The site on this nucleotidyltransferase domain-containing protein from Vulcanisaeta poses a mixed chemical problem: a binder has to cover an aliphatic helix face, a strand surface where aromatics sit beside aspartates, and the loops around them. The structures and binding effects described here are all computational predictions, not measurements.

Target sequence: MNIEEVILEATKIVTPSPEEKVKVMNVANDILKLLTSELLKRNYRNFDVTIQGSVAKDTWLPGDRDIDIFIVLSRDYFNMIKDGSIINDLIGIAVENNINWNIKYAQHPYIQFLIDDFEIDVVPCIRINLVRNH

Starting design, a 64-residue minibinder with two helices: NFDVEEFLEDYFRKRKEREREKAKEHMKEIKDYLEEVFGDGGDNELIERILKYIERILLRALEQ

Structure prediction before any mutation:
Amino acid sequence: MNIEEVILEATKIVTPSPEEKVKVMNVANDILKLLTSELLKRNYRNFDVTIQGSVAKDTWLPGDRDIDIFIVLSRDYFNMIKDGSIINDLIGIAVENNINWNIKYAQHPYIQFLIDDFEIDVVPCIRINLVRNH
Amino acid sequence: NFDVEEFLEDYFRKRKEREREKAKEHMKEIKDYLEEVFGDGGDNELIERILKYIERILLRALEQ
């Protein structure tokens, strides 16, 4: 095997396969659709569910099963984020869909969905008027 | 309002730290592969050059 072939083979170790890319994107998109429809059923309005982090940037590495999903809400929801009402609704969505979950505590609480070997952060946040690449 | 920007900065900083640690794990895997290919009489200097090349590309991608 020549040097160019060795470099190519070594580089595959940090390059997701097309099959792995499809798998990750399917999980991420399925959760986007689920959250959007379930939040609408619960009378949420003025929100967006977006993929963030390395999946959005296409920079994730093979074997990475962390998915970052944000629920971007209007400022009207600020108190519901802080008092846990939105988290309780997200727990309800997880339970109704047989999804295991964990609560994560930071300055704002968020939930983590556990599906197979995927850890999917589901983070409610207030829409802010900032130009920032995430 | 006040906490949202700080939360986002901390959340993504921690996420990037985890990505860098995973990158280090993969670089060890690459090193093991290269050592296997070049064997026990290997070109240690060549292996280090290949590792630095791949690492540079990988870290630039993660800094986006």
């Amino acid at each position: 095997m020549n040097i160019e072939e060795v470099i190519l083979e070594a580089t595959k170790i940090v390059t997701p396969s097309p099959e792995e890319k499809v798998k990750v994107m399917n999980v991420a998109n399925d959760i986007l659709k689920l959250l959007t429809s379930e939040l609408l059923k619960r009378n949420y309005r003025n929100f967006d569910v977006t993929i963030q982090g390395s999946v959005a940037k296409d920079t994730w590495l093979p074997g990475d099963r962390d998915i970052d999903i944000f629920i971007v809400l209007s400022r009207d929801y600020f108190n519901m984020i802080k008092d846990g009402s939105i988290i309780n609704d997200l727990i309800g969505i997880a339970v109704e869909n047989n999804i295991n979950w964990n609560i994560k505590y930071a300055q704002h609480p968020y939930i983590q969905f556990l599906i197979d070997d995927f850890e999917i952060d589901v983070v409610p946040c207030i829409r802010i008027n900032l130009v920032r690449n995430h | 309002n006040f906490d949202v920007e700080e939360f986002l900065e901390d959340y993504f900083r921690k996420r990037k730290e985890r990505e860098r640690e995973k990158a280090k794990e993969h670089m060890k895997e690459i090193k093991d592969y290269l050592e296997e290919v070049f064997g026990d009489g290997g070109d240690n200097e060549l292996i280090e050059r290949i590792l630095k090349y791949i690492e540079r590309i990988l870290l630039r991608a993660l800094e986006q």

## I50M

I50M on the target: probable impairment. Binder I50, in the second helix, rests against target I7. Methionine keeps that contact and also reaches target V6, so lost contact doesn't explain the result. Its greater flexibility may be the cost. I50 stays.

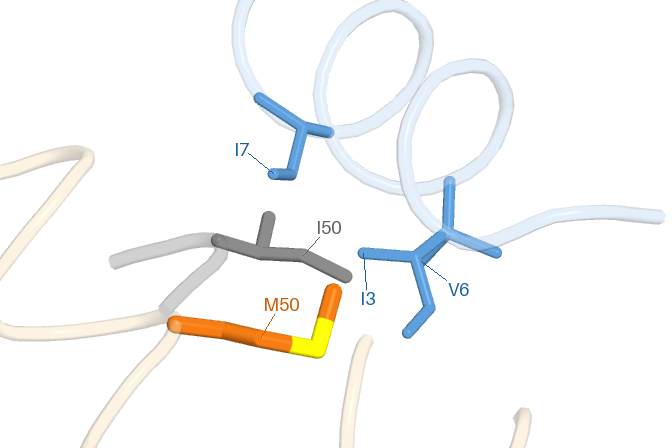
I50M beside target I3, V6 and I7, with the old side chain gray, the new one orange and target residues blue. Dashes in these pictures mark polar contacts in a single prediction; the discussion ignores those that don't recur across predictions.

## L34T

L34T impairs predicted binding. Binder L34, in the first helix, only grazes target V6 and A10, and threonine grazes V6 alone. Contacts shuffle nearby: binder Y33 loses target A10, binder I50 trades target I7 for I3, and binder H26 gains target I13. Leucine probably supports its neighbors better than a small polar residue can, and it stays.

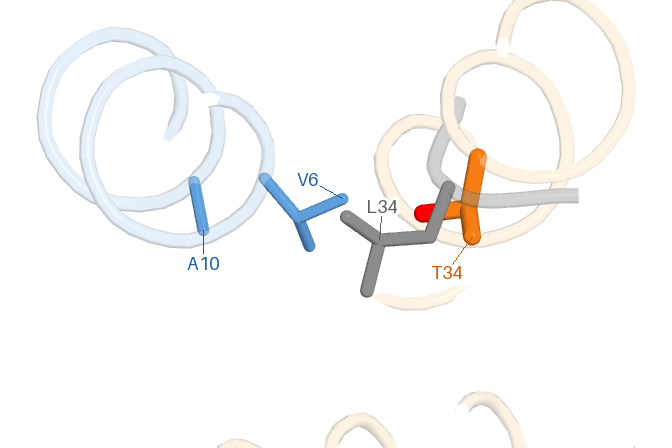
L34T with target V6 and A10.

## I50Q

If I50Q is engineered into this binder, the target is expected to find it a far looser partner. The packing against target I7 gives way to a complex that can't be modelled with confidence. A polar amide likely suits this greasy surface poorly, and the change is dropped.

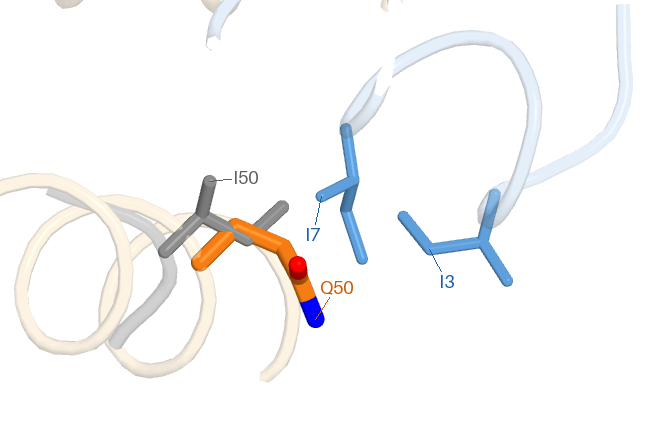
I50Q with target I3 and I7.

## A61K

The A61K variant's predicted affinity rises above the running best. Near the end of the binder's second helix, alanine hardly reaches target T59, while lysine lies against it. The likely benefit is the longer hydrocarbon stem, since no salt bridge appears. A61K is carried forward.

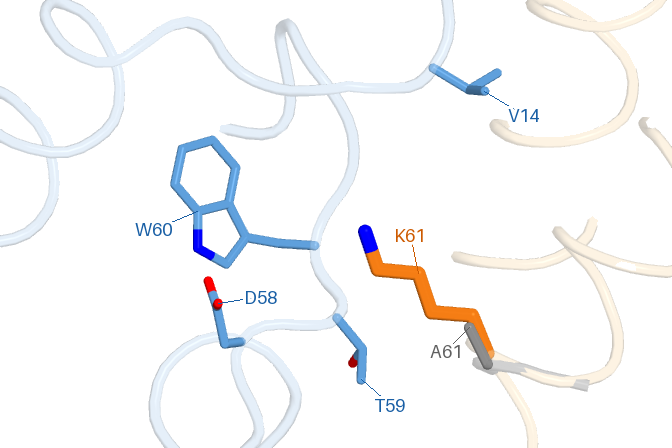
A61K with target V14, D58, T59 and W60.

## E6D

Carrying E6D, the binder forms a modelled interaction that roughly matches the running best's. Either acid, early in the first helix, just brushes target Q107, so shortening it gives up little. Binder H26 gains a hydrogen bond to the backbone of target I13, with no evident payoff. E6 stays.

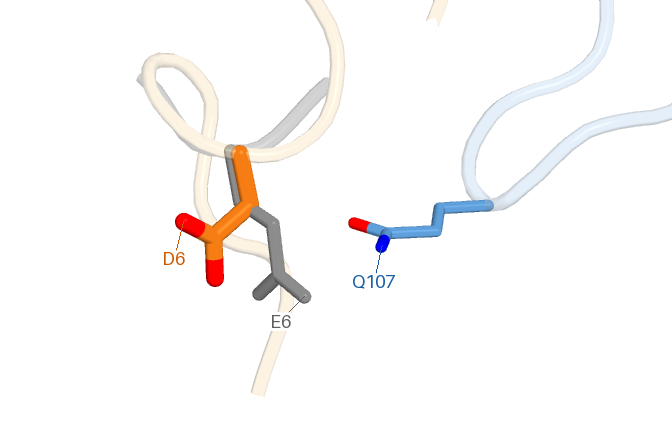
E6D with target Q107.

## I50T

I50T on the target: probable impairment, and a large one. Threonine only skims target I3 and I7, while binder Y33 and V37 lose target A10 and V6, respectively. Taken with methionine and glutamine, this suggests that position 50 needs both isoleucine's shape and its nonpolar character, so I50 remains.

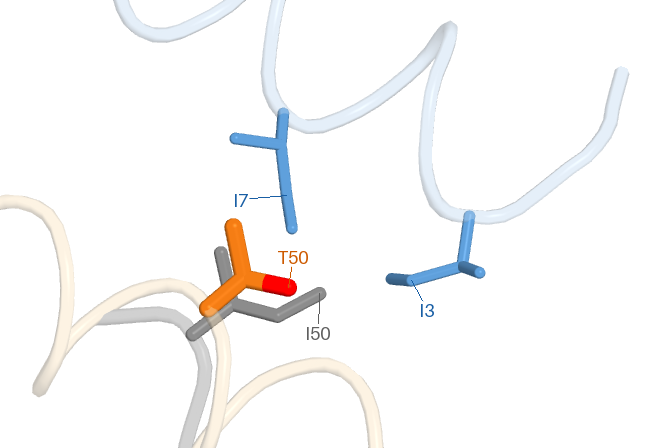
I50T with target I3 and I7.

## E5D and F7L

E5D with F7L sharply impairs predicted binding. Both sit in the binder's first helix, where position 5 has only glancing contact either way. Binder F7 nestles among target A106, Q107, H108, Y110 and V123, and leucine keeps only H108. Binder F12 also loses target Q52. The missing ring is a natural suspect, but the paired changes can't be separated. Neither is kept.

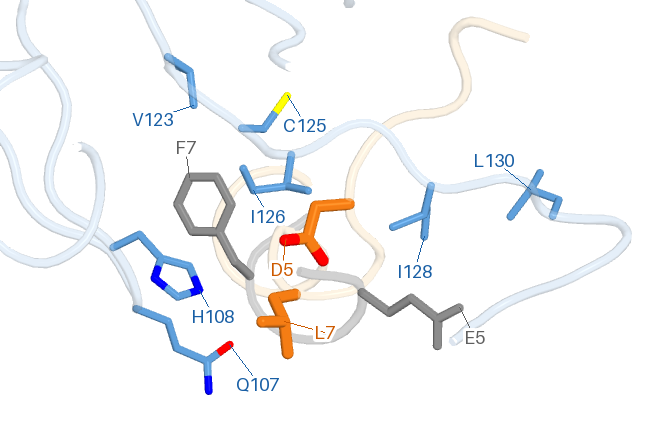
F7L and E5D with target Q107, H108, V123, C125, I126, I128 and L130.

## L8I

With L8I engineered in, the target is expected to find the binder an essentially unchanged partner. Binder L8, in the first helix, leans on target F70, and isoleucine makes lighter contact there. That difference apparently matters little, and L8 stays.

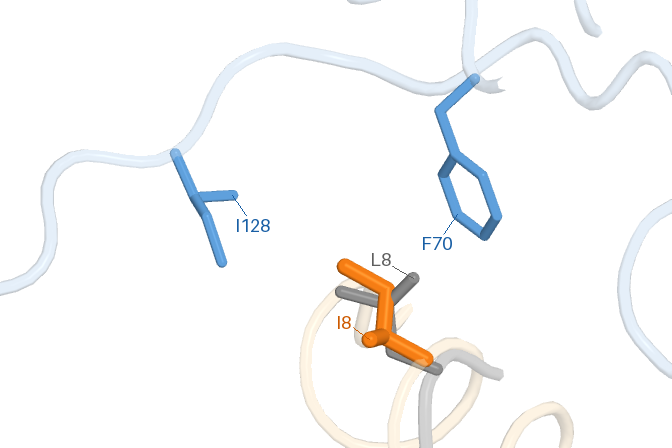
L8I with target F70 and I128.

## H26K and Y33F

With H26K and Y33F, affinity is predicted to rise above the running best. In the first helix, binder K26 preserves histidine's contacts with target V14 and L61 and its hydrogen bond to the P62 backbone, trading packing on P62 for I13. Binder F33 covers target E9 and A10 just as tyrosine does, so the hydroxyl looks dispensable.

Elsewhere, binder R15 gains a salt bridge to target D121, and binder E19 no longer crowds the like-charged target D64. The credit can't be divided between the two changes, and both are carried forward.

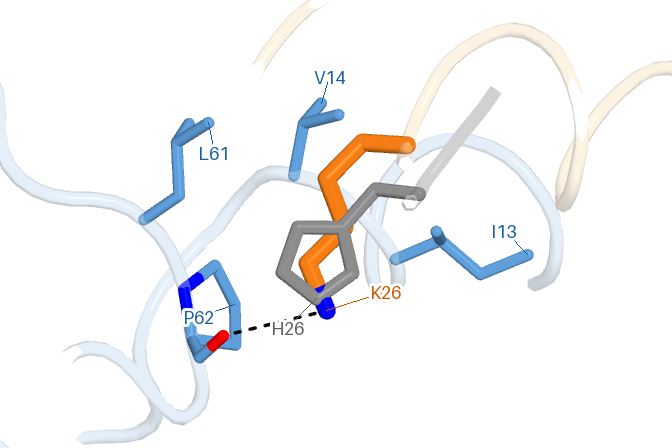
H26K with target I13, V14, L61 and P62.

## Y11G

Carrying Y11G, the binder forms a far weaker modelled interaction than the running best. From the first helix, binder Y11 lies against target F70, Y110 and V123 and hydrogen-bonds to D68 and D121. A ring tipped with a hydroxyl suits that mix of nonpolar surface and carboxylates.

Glycine holds none of these contacts and may also loosen the helix. Binder F12 loses target F70, and binder R15 its bridge to target D66. New packing by binder F2 and V4 doesn't compensate, so Y11 stays.

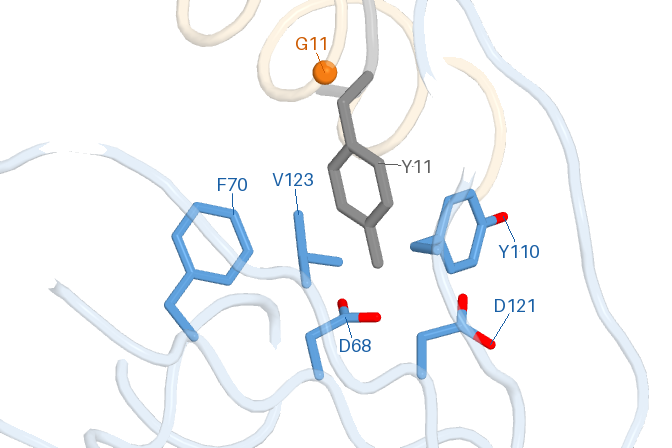
Y11G with target D68, F70, Y110, D121 and V123.

## F12S

F12S on the target: probable impairment. Binder F12, next along the helix, covers target Q52 and F70, whereas serine makes no lasting contact. Binder R15 also loses its bridges to target D66 and D121 and ends up near the positive target K57. The ring may therefore both bury surface and help position the arginine. F12 stays.

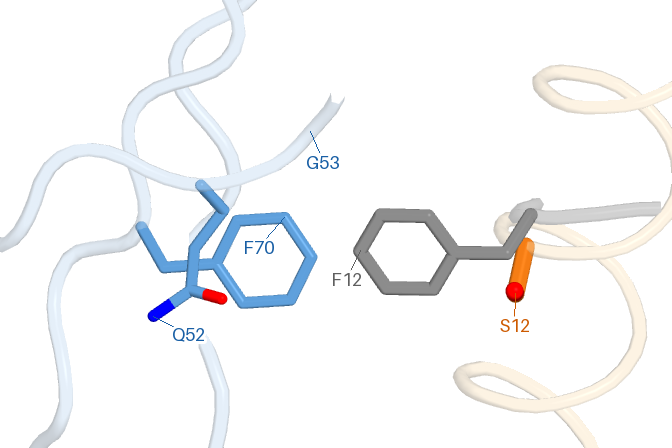
F12S with target Q52, G53 and F70.

## I54F

I54F improves predicted binding. Binder I54, in the second helix, meets only target A10, while phenylalanine spans I7, A10, T11 and V14. The broad ring seems to fill spare room along this largely nonpolar helix face. Binder K26 exchanges target V14 for P62, and binder F2 and F7 pick up target F78 and Q107, respectively. I54F is carried forward.

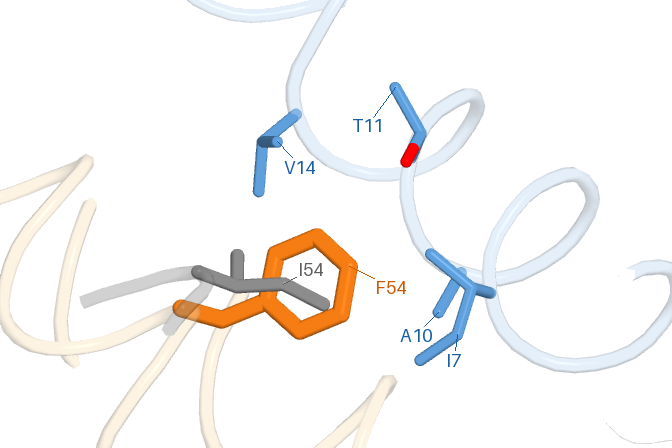
I54F with target I7, A10, T11 and V14.

## F7M and R15K

If F7M and R15K go in together, the target is expected to find the binder much the same partner. Binder M7 retains only target H108 from the ring's pocket. Binder K15 keeps the charge and bridges target D68 and D121, where arginine bridges D66 and D68.

Methionine sheds the same contacts that leucine does, yet this variant holds level, so those contacts alone don't explain the drop with E5D and F7L. The present changes could also offset each other. Neither is kept.

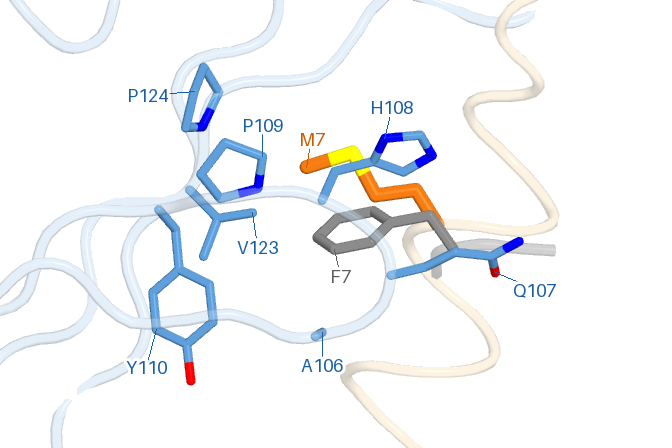
F7M with target A106, Q107, H108, P109, Y110, V123 and P124.

## E29K

The E29K variant's predicted affinity sinks far below the running best. Binder E29, in the first helix, sits against target I13. Lysine contacts target L61 instead, and the whole binder shifts, with its V4 leaving target I128 and its F7 leaving target A106. Glutamate has no salt bridge to the target to lose, so the contacts don't reveal why reversing the charge is so disruptive. E29 stays.

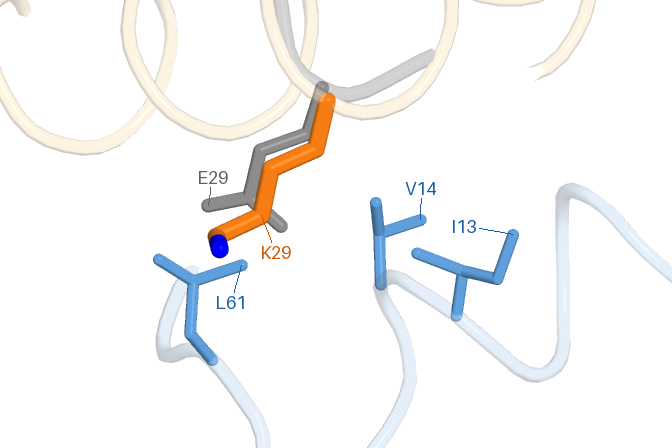
E29K with target I13, V14 and L61, the old binder laid onto the new pose.

## L8V

Carrying L8V, the binder forms a modelled interaction about as strong as the running best's. Binder L8 now touches target F70 and L130, and the shorter valine keeps only F70. As with isoleucine, the position seems tolerant of aliphatic shape. L8 stays.

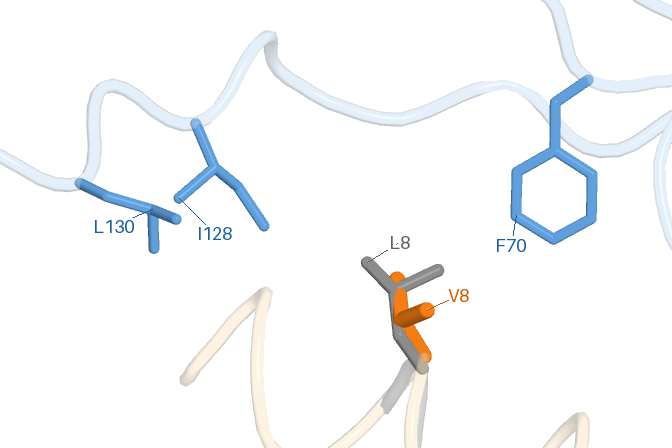
L8V with target F70, I128 and L130.

## E5S

E5S on the target: probable wash. Glutamate and serine both just graze target I128, suggesting that binder position 5 contributes little through length or charge. E5 stays.

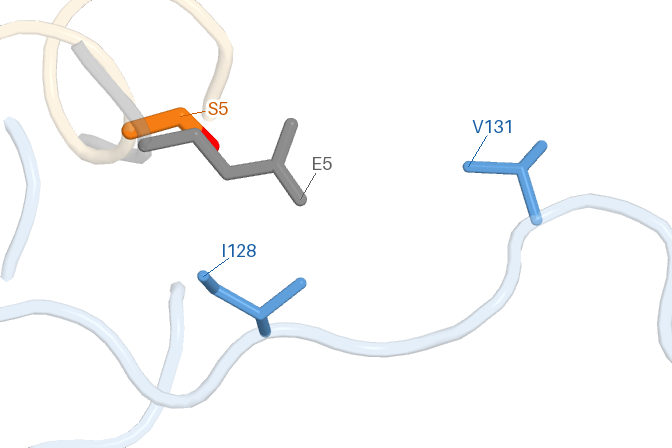
E5S with target I128 and V131.

## The resulting design

The overall best combines H26K, Y33F, I54F and A61K. It is predicted to bind far better than the start, with a confidently modelled interface.

Final sequence: NFDVEEFLEDYFRKRKEREREKAKEKMKEIKDFLEEVFGDGGDNELIERILKYFERILLRKLEQ

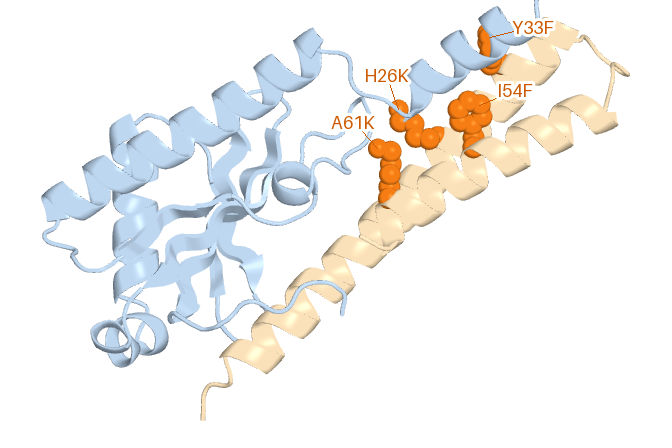
The whole final complex, with the target pale blue, the binder pale orange and side chains that differ from the start as orange spheres.

## What this target wants

On the target's strands, the predictions favor tyrosine at binder position 11 and phenylalanine at 12, covering target F70 while the tyrosine hydroxyl engages D68 and D121. A positive side chain at binder 15 complements the aspartates, though its charge is never removed to test this. Binder F7 fills the neighboring pocket, but methionine is tolerated when paired with R15K.

Along the target's helix, the predictions favor nonpolar packing from binder L34, I50 and the larger F54, with K26 and F33 supported as a pair. Lysine at binder 61 adds reach to the target loop at T59. Binder positions 5, 6 and 8 each accept the modest single changes tried.

Avoid stripping the rings at binder 11 or 12, putting polar residues at 34 or 50, swapping I50 for methionine, placing lysine at 29, or combining E5D with F7L. Each is predicted to weaken binding.